The target was the Peptidase propeptide and YPEB domain-containing protein from Thorsellia.

Target sequence: MKTQFFPMLLVASLSILLPNTEVFAKKSEQEMVRDAVRRGEILPLKQILELVNAEFDGDIIEIELDEDDDEWVYEIKVLTPQNRILEIEIDARKGRILDVDHK

Starting minibinder sequence: EEFSLEKFLKKKKKYIKRLVKNPETSLDYLEKAARRVKFLFAATEDLSEEEKKLIAEMYEMLKEAIKEREEEQ

Here is the predicted structure of the unmutated complex.
Amino acid sequence: MKTQFFPMLLVASLSILLPNTEVFAKKSEQEMVRDAVRRGEILPLKQILELVNAEFDGDIIEIELDEDDDEWVYEIKVLTPQNRILEIEIDARKGRILDVDHK
Amino acid sequence: EEFSLEKFLKKKKKYIKRLVKNPETSLDYLEKAARRVKFLFAATEDLSEEEKKLIAEMYEMLKEAIKEREEEQ
Repeated sequence: MKTQFFPMLLVASLSILLPNTEVFAKKSEQEMVRDAVRRGEILPLKQILELVNAEFDGDIIEIELDEDDDEWVYEIKVLTPQNRILEIEIDARKGRILDVDHK
Repeated sequence: EEFSLEKFLKKKKKYIKRLVKNPETSLDYLEKAARRVKFLFAATEDLSEEEKKLIAEMYEMLKEAIKEREEEQ
């Protein structure tokens, strides 16, 4: 009886289901951001908020993290005591202020 | 005045509440708001239990509002 193919077929069938490709290819944006923080590719949000609070007067009202040309940028909006909005762009890797736009 | 992440999150939750109750808020804007709330969770280390609760509540409000708008279309 030539049933030696059953073990080989079972192994091949399990391998063909490709669980690793589907799982890794569907990593969520949140997991990508968290992994980048853990690898030191971006600074944690708390550090960025502390920097903004130290450098600018007002309430932080909005926070975004965007990817632009393969670089992560924090975009922060601050409502000043004069009721104006500052839009601040910060390089997420080094915490360097890239731009301050007064609205 | 010292920055407090918890105070920031409480203010944002109040804003999100108004956002989801406003029928003129677009589906696209609600989806962007939900993405930003998930970003707050992902980019912050060592969240307190209260901070986690605030973020979860905001996200759930937005998800519910998104689902309702999708069912209307």

All structures, and the effect of every edit on binding, were computed predictions rather than measurements.

## Step 1: E2S

E2S was predicted to be neutral. The starting design had no reliable placement on the target, so there were no old contacts to compare. The new serine, in the binder's N-terminal loop, only grazed target N53. The starting design remained the parent.

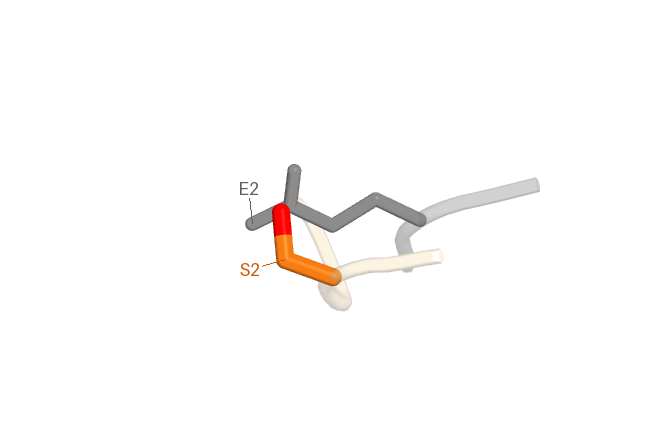
The E2S site, with no target residue near enough to draw; close-ups show the old side chain in gray, the new one in orange and target residues in blue. The close-ups each come from a single predicted structure, whose polar contacts are dashed; the discussion ignores those that don't recur across predictions.

## Step 2: R36K

R36K left predicted affinity about the same. The lysine, in the binder's second helix, kept the positive charge and lay against target E64 in a salt bridge. That plausible pairing brought no advantage over the still unplaced parent, and the edit was set aside.

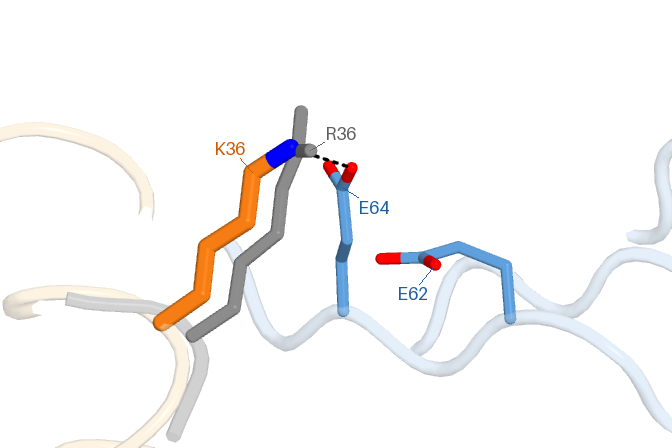
R36K with target E62 and E64.

## Step 3: F8Y

F8Y produced a large predicted gain and gave the binder a well-defined pose. From the first helix, Y8 packed against target strand residues I61, E62 and I63 and hydrogen-bonded to the I63 backbone. Tyrosine differs from phenylalanine by just a hydroxyl, which probably anchored the ring to an available backbone group. This design became the parent.

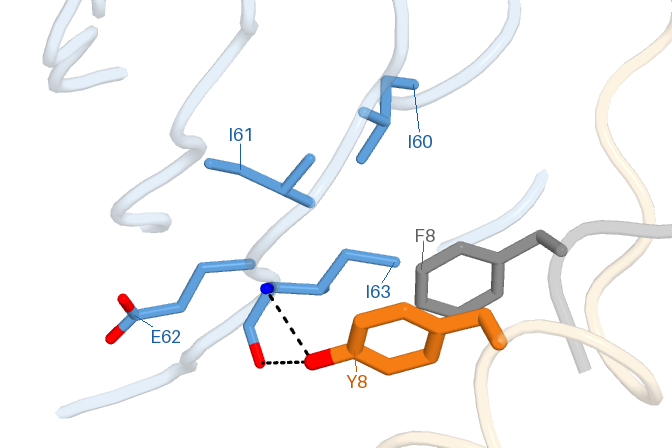
F8Y with target I60, I61, E62 and I63.

## Step 4: F3I

Predicted binding was weaker with F3I. In the binder's N-terminal loop, F3 had rested on target L49, I60 and I63. Isoleucine instead met V52, N53, I60 and V78, with a backbone hydrogen bond to N53. The pose shifted, and despite new contacts nearby, binder K12, R35 and R36 each lost a salt bridge. The smaller, branched side chain may have seated the binder less well, and it was not kept.

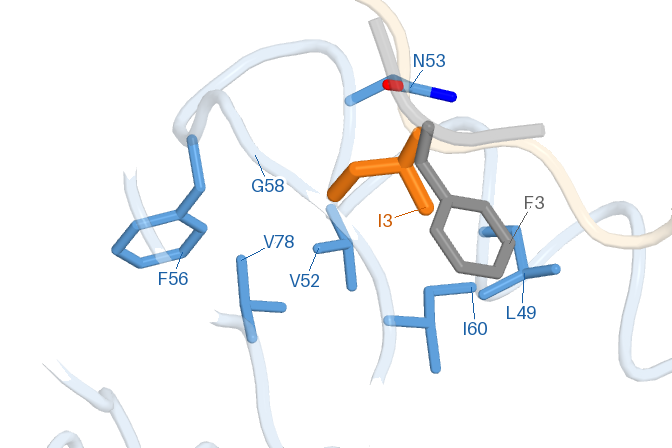
F3I with target L49, V52, N53, I60 and V78 among those drawn, the old binder laid onto the new pose.

## Step 5: F3Y + A42P + A43S

F3Y + A42P + A43S was predicted to be severely damaging, and the pose became uncertain. Besides the hydrophobic contacts of binder F3, the parent had A42 nestled against target Q30, V33 and R34, and A43 bonded backbone to backbone with target L45. Proline could have distorted the second helix, but the edits were not separated. All were discarded.

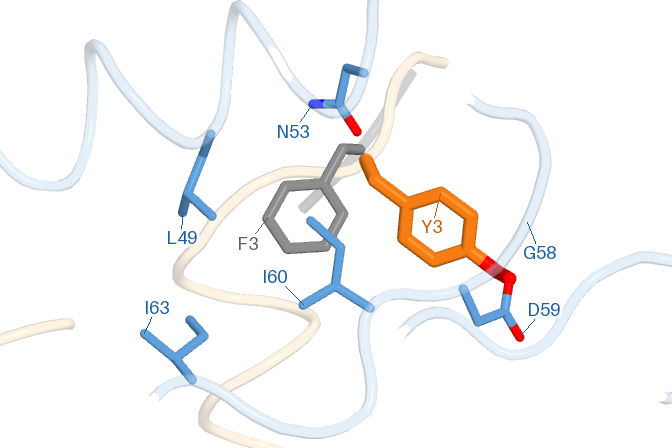
F3Y with target L49, I60, I63 and neighbors.

## Step 6: R35K + F39E + F41E + A43V

Predicted affinity was lower for R35K + F39E + F41E + A43V, and the parent stood. In the second helix, R35 had paired with target E29, D66 and E67, whereas lysine reached only E29. F39 had packed on target E29, V33, L65 and W72; glutamate there put a negative charge beside E29. Position 41 lost its contact with target R34. V43 added packing on target V37, L45 and Y74, apparently too little to offset the losses and likely repulsion.

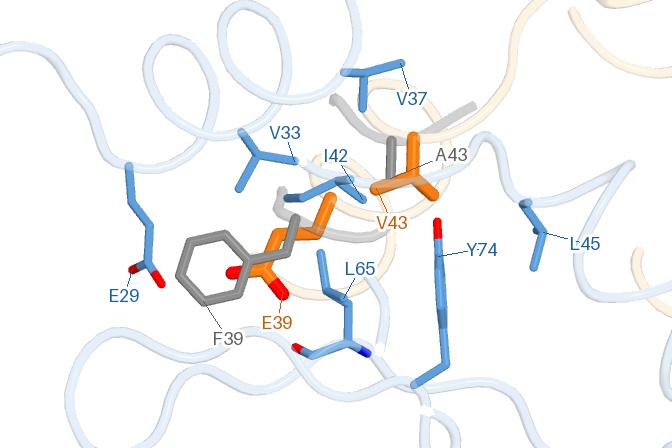
A43V and F39E with target E29, V33, V37, L45, L65 and Y74 among those drawn.

## Step 7: R35M + F39M + A43K

R35M + F39M + A43K brought a large predicted loss and was dropped. With no dependable pose, only the old contacts offered clues. Methionine could not reproduce the salt bridges of binder R35, position 39 lost its aromatic ring, and a long, charged lysine replaced the alanine beside target L45. Any of these could have contributed.

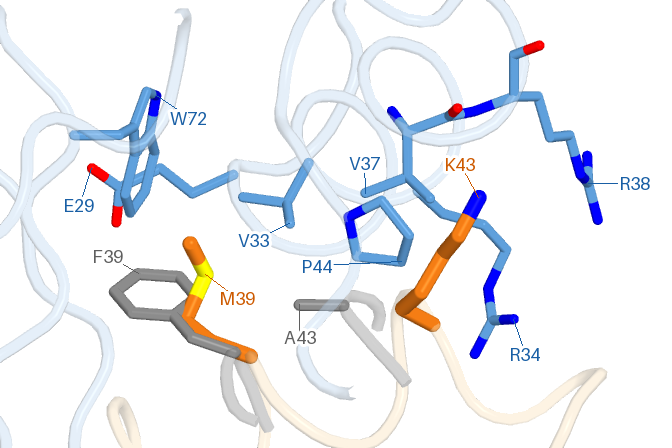
F39M and A43K laid onto the earlier design's pose, with target E29, V33, V37, W72 and neighbors.

## Step 8: K12R + R35H + F39L + A43S

K12R + R35H + F39L + A43S was predicted to be tolerated. In the first helix, R12 kept the salt bridge to target E64 and added a hydrogen bond to the I63 backbone. H35 traded its salt bridges for a hydrogen bond and packing with target E29. L39 touched target E29, Q30 and W72, while S43 kept the backbone bond to L45 and reached Y74. Gains and losses may have balanced, and the parent was unchanged.

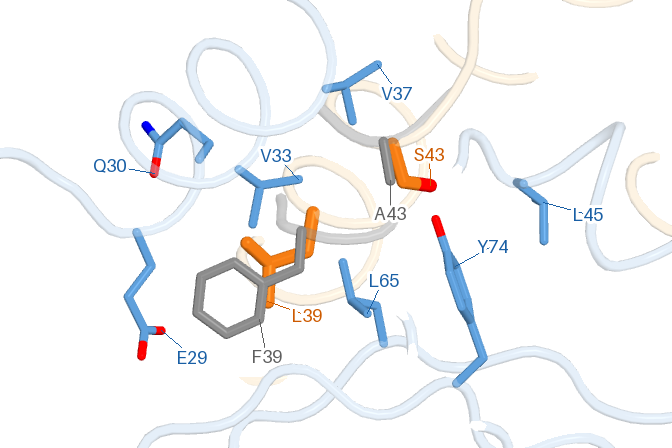
F39L and A43S with target E29, Q30, L45, Y74 and neighbors.

## Step 9: F3I + F39A + A42R + E45Y

Predicted binding was far weaker with F3I + F39A + A42R + E45Y, and no clear pose survived. F3I had already been unfavorable alone. In addition, alanine removed most of binder F39, arginine put bulk where A42 sat against the target helix, and tyrosine replaced a loop glutamate touching target P44. Their shares of the loss were unknown, and none was retained.

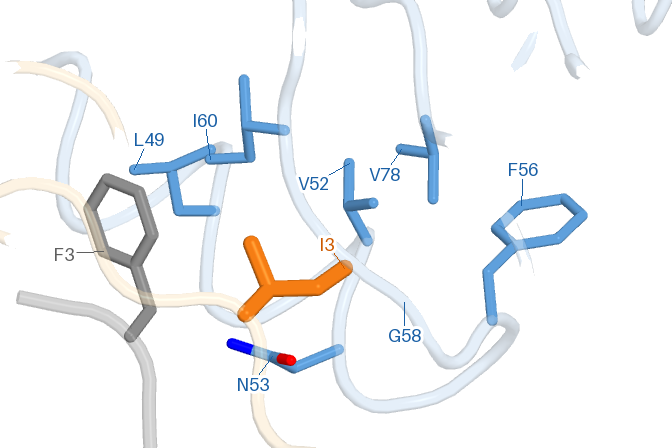
F3I with target L49, V52, N53, I60, V78 and neighbors.

## Step 10: K11R + F39L + L40I

K11R + F39L + L40I was predicted to be advantageous and became the parent. Binder K11 had lacked a stable partner, but arginine formed a salt bridge with target D59 and a hydrogen bond to the I60 backbone. I40 packed on target I63, which leucine had only brushed, while L39 kept just E29 of the phenylalanine's partners. The pose shifted, and binder K12 switched from target E64 to E62. A firmer hold on the strand was a plausible cause, though no edit was isolated.

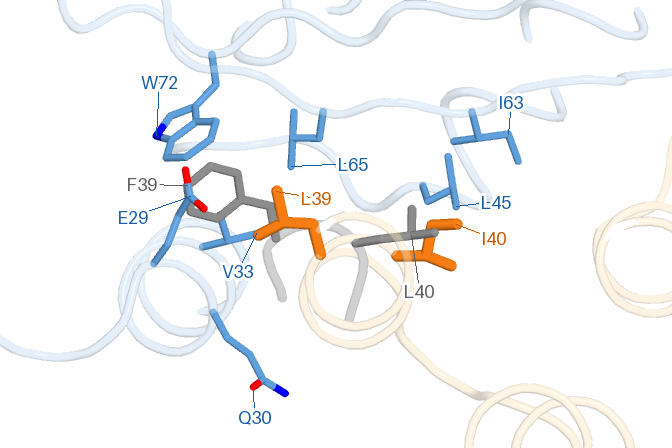
F39L and L40I with target E29, V33, I63, L65, W72 and neighbors.

## Step 11: T44S

T44S raised predicted affinity and was carried forward. In the loop after the second helix, threonine had packed on target K46 and made a backbone hydrogen bond to R34. Serine, a methyl group smaller, only skimmed target L45. These sparser contacts did not explain the gain.

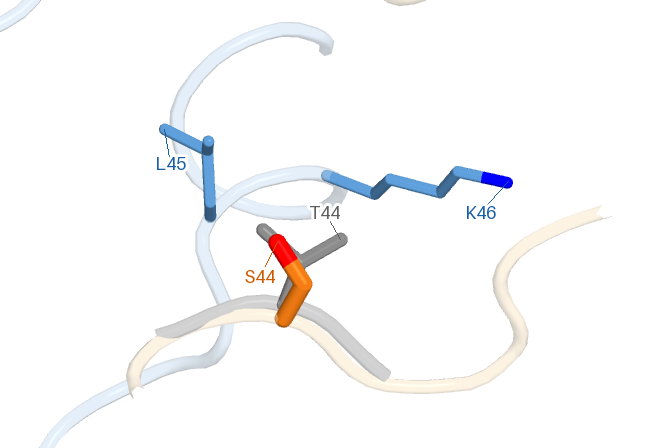
T44S with target L45 and K46.

## Step 12: K7R

K7R made no appreciable difference to predicted binding. Lysine and arginine at this first-helix position both formed a salt bridge with target D59, so either positive group seemed to serve. The parent kept K7.

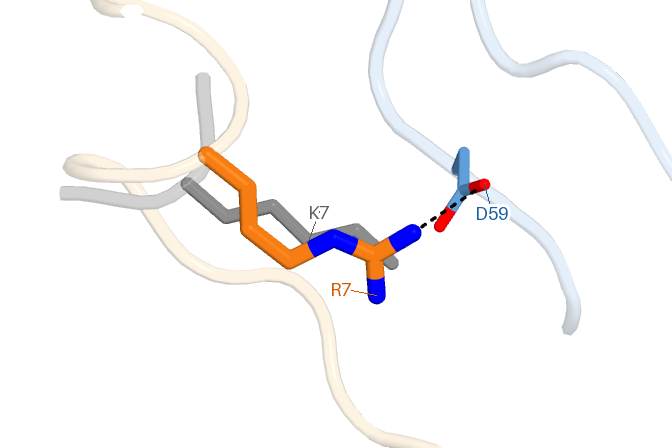
K7R with target D59.

## Step 13: F3L + K38R + E51Q

The predicted effect of F3L + K38R + E51Q was neutral. In this parent, binder F3 lay on target N53 and I60. Leucine kept both, along with the backbone bond to N53, and added V52, G58 and V78. R38 packed on target Q30 as lysine had, while Q51, in the third helix, lost the salt bridge to target K46. The extra packing may have offset that loss, and the edits were not adopted.

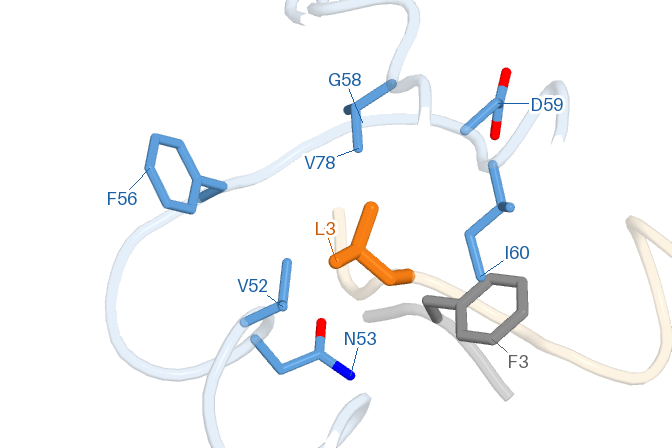
F3L with target V52, N53, G58, I60, V78 and neighbors.

## Step 14: E2H + K12E + R35Y + R36Y

E2H + K12E + R35Y + R36Y was predicted to be strongly deleterious and was discarded. Position 2 still barely met target N53. The other edits removed salt bridges from binder K12 to target E62, R35 to E29 and D66, and R36 to E64. The tyrosines found hydrogen bonds and packing, Y35 with target E29 and Y36 with I63, but these apparently could not replace positive charge against so acidic a surface.

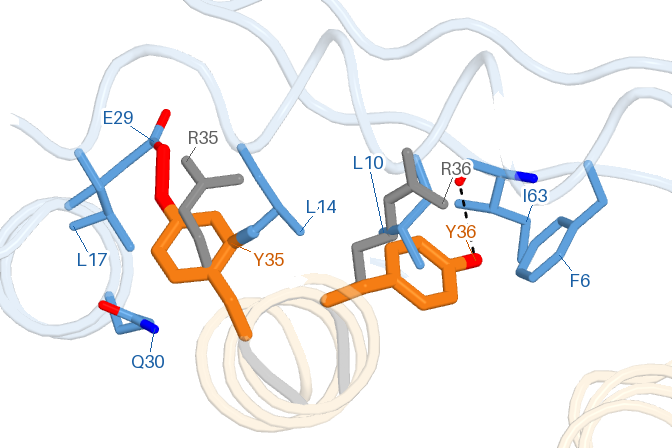
R35Y and R36Y with target F6, E29, Q30, I63 and others, the old binder laid onto the new pose.

## Step 15: E1A + E2F + E51K

Predicted affinity held level with E1A + E2F + E51K, so the parent stayed. At the binder's tip, A1 gained packing on target D57 and G58 and a backbone bond to N53, while F2 made only glancing contacts. K51 lost the salt bridge to target K46. As in step 13, that bridge appeared dispensable, at least alongside new N-terminal contacts.

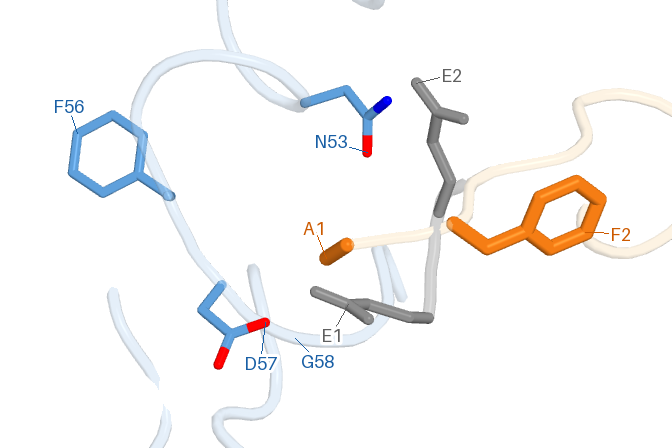
E1A and E2F with target N53, F56, D57 and G58.

## Step 16: F3V + R11Y + R35N + E45S

F3V + R11Y + R35N + E45S led to a predicted loss and was not kept. V3 preserved the contacts with target N53 and I60. Y11 packed on target I61 but lacked the arginine's hydrogen bond to the I60 backbone. N35 exchanged salt bridges with target E29 and D66 for a hydrogen bond to E29, and S45 largely withdrew from target V37 and P44. Several modest losses may have added up.

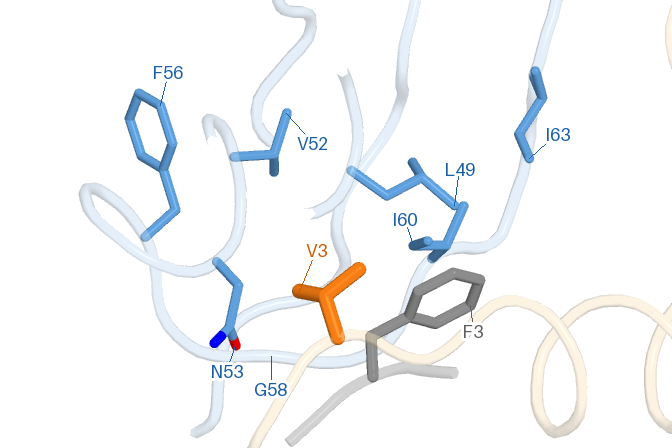
F3V with target L49, N53, I60, I63 and neighbors.

## Step 17: E1P + L5M + R36K + K38A

E1P + L5M + R36K + K38A was predicted to be beneficial and became the parent. The edited residues gained little themselves. P1 grazed target D59 instead of G58, and M5 kept L45 but lost the leucine's contacts with K46 and L49. K36 still paired with target E64, and A38 still touched Q30. However, the pose shifted: binder F3 regained target I63, R11 bonded to the I61 backbone, and L39 reached L65. This reseating may have outweighed losses such as the bridge from binder K7 to target D59.

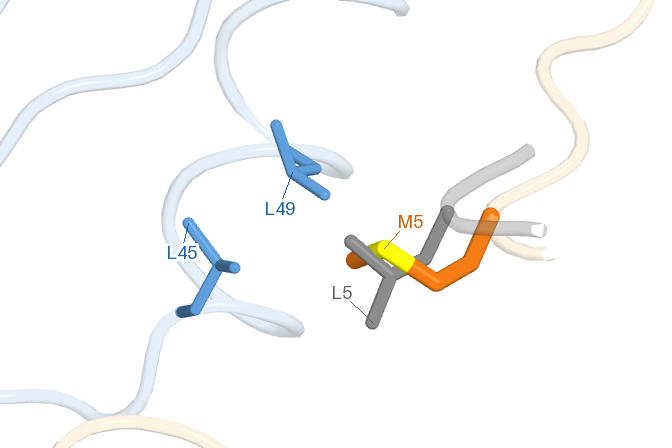
L5M with target L45 and L49, the old binder laid onto the new pose.

## Step 18: F41H

F41H was predicted to be tolerated, without a gain. Phenylalanine in the second helix had packed on target L10, whereas the more polar histidine scarcely touched Q30. As the pose moved, binder M5 gained target L49 and I63 while F3 lost I63 and R11 lost its bond to I61, perhaps an even exchange. The parent was retained.

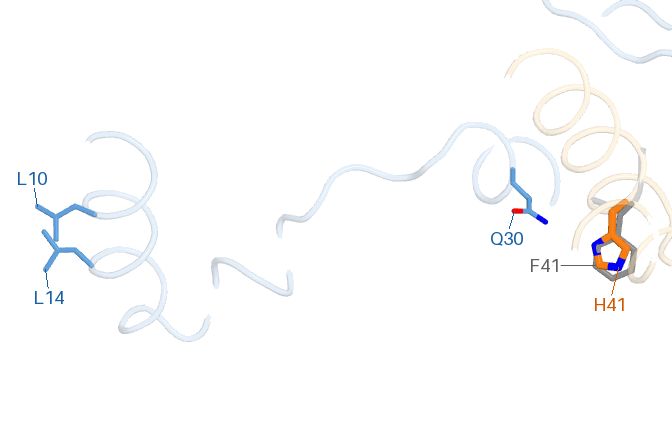
F41H with target L10, L14 and Q30.

## The resulting design

The best design came from step 17 and carried E1P + L5M + F8Y + K11R + R36K + K38A + F39L + L40I + T44S. Its interface was modelled with confidence, and its predicted binding was far stronger than at the start.

Final sequence: PEFSMEKYLKRKKKYIKRLVKNPETSLDYLEKAARKVALIFAASEDLSEEEKKLIAEMYEMLKEAIKEREEEQ

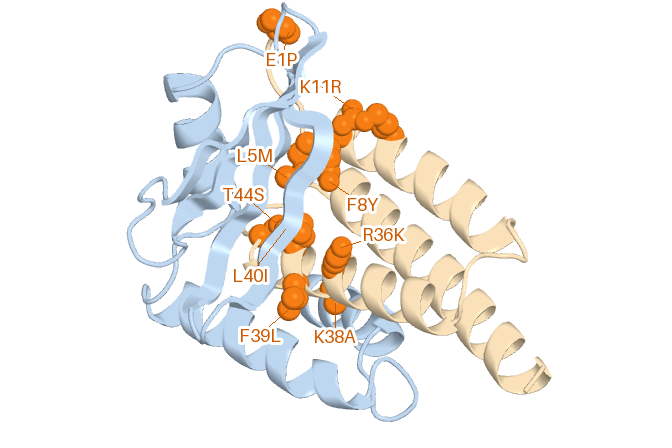
The whole final complex, with the target in pale blue, the binder in pale orange and side chains that differ from the start as orange spheres.

## What this target wants from a binder

Above all, the predictions favored tyrosine at binder position 8, packing on target I61 to I63 and hydrogen-bonding to the backbone. Around it they favored hydrophobic side chains: F3 on target L49, I60 and I63, M5 on L45, L39 on L65 and W72, and I40 on I63 and L65.

They also favored positive charge facing the target's acidic residues, with binder K12 at E62, R35 at E29 and D66, and K36 at E64, while R11 bonded to the strand's backbone. Small residues suited the end of the second helix, where binder A42 met target Q30, V33 and R34 and A43 bonded to the L45 backbone. Serine was preferred to threonine at position 44.

The predictions argued against isoleucine at binder position 3. With less certainty, since these edits came in groups, they disfavored acidic residues at 12 or 39, alanine at 39, proline or arginine at 42, lysine at 43, and removing several positive charges together. Extra contacts at the binder's N-terminal tip brought no net predicted benefit.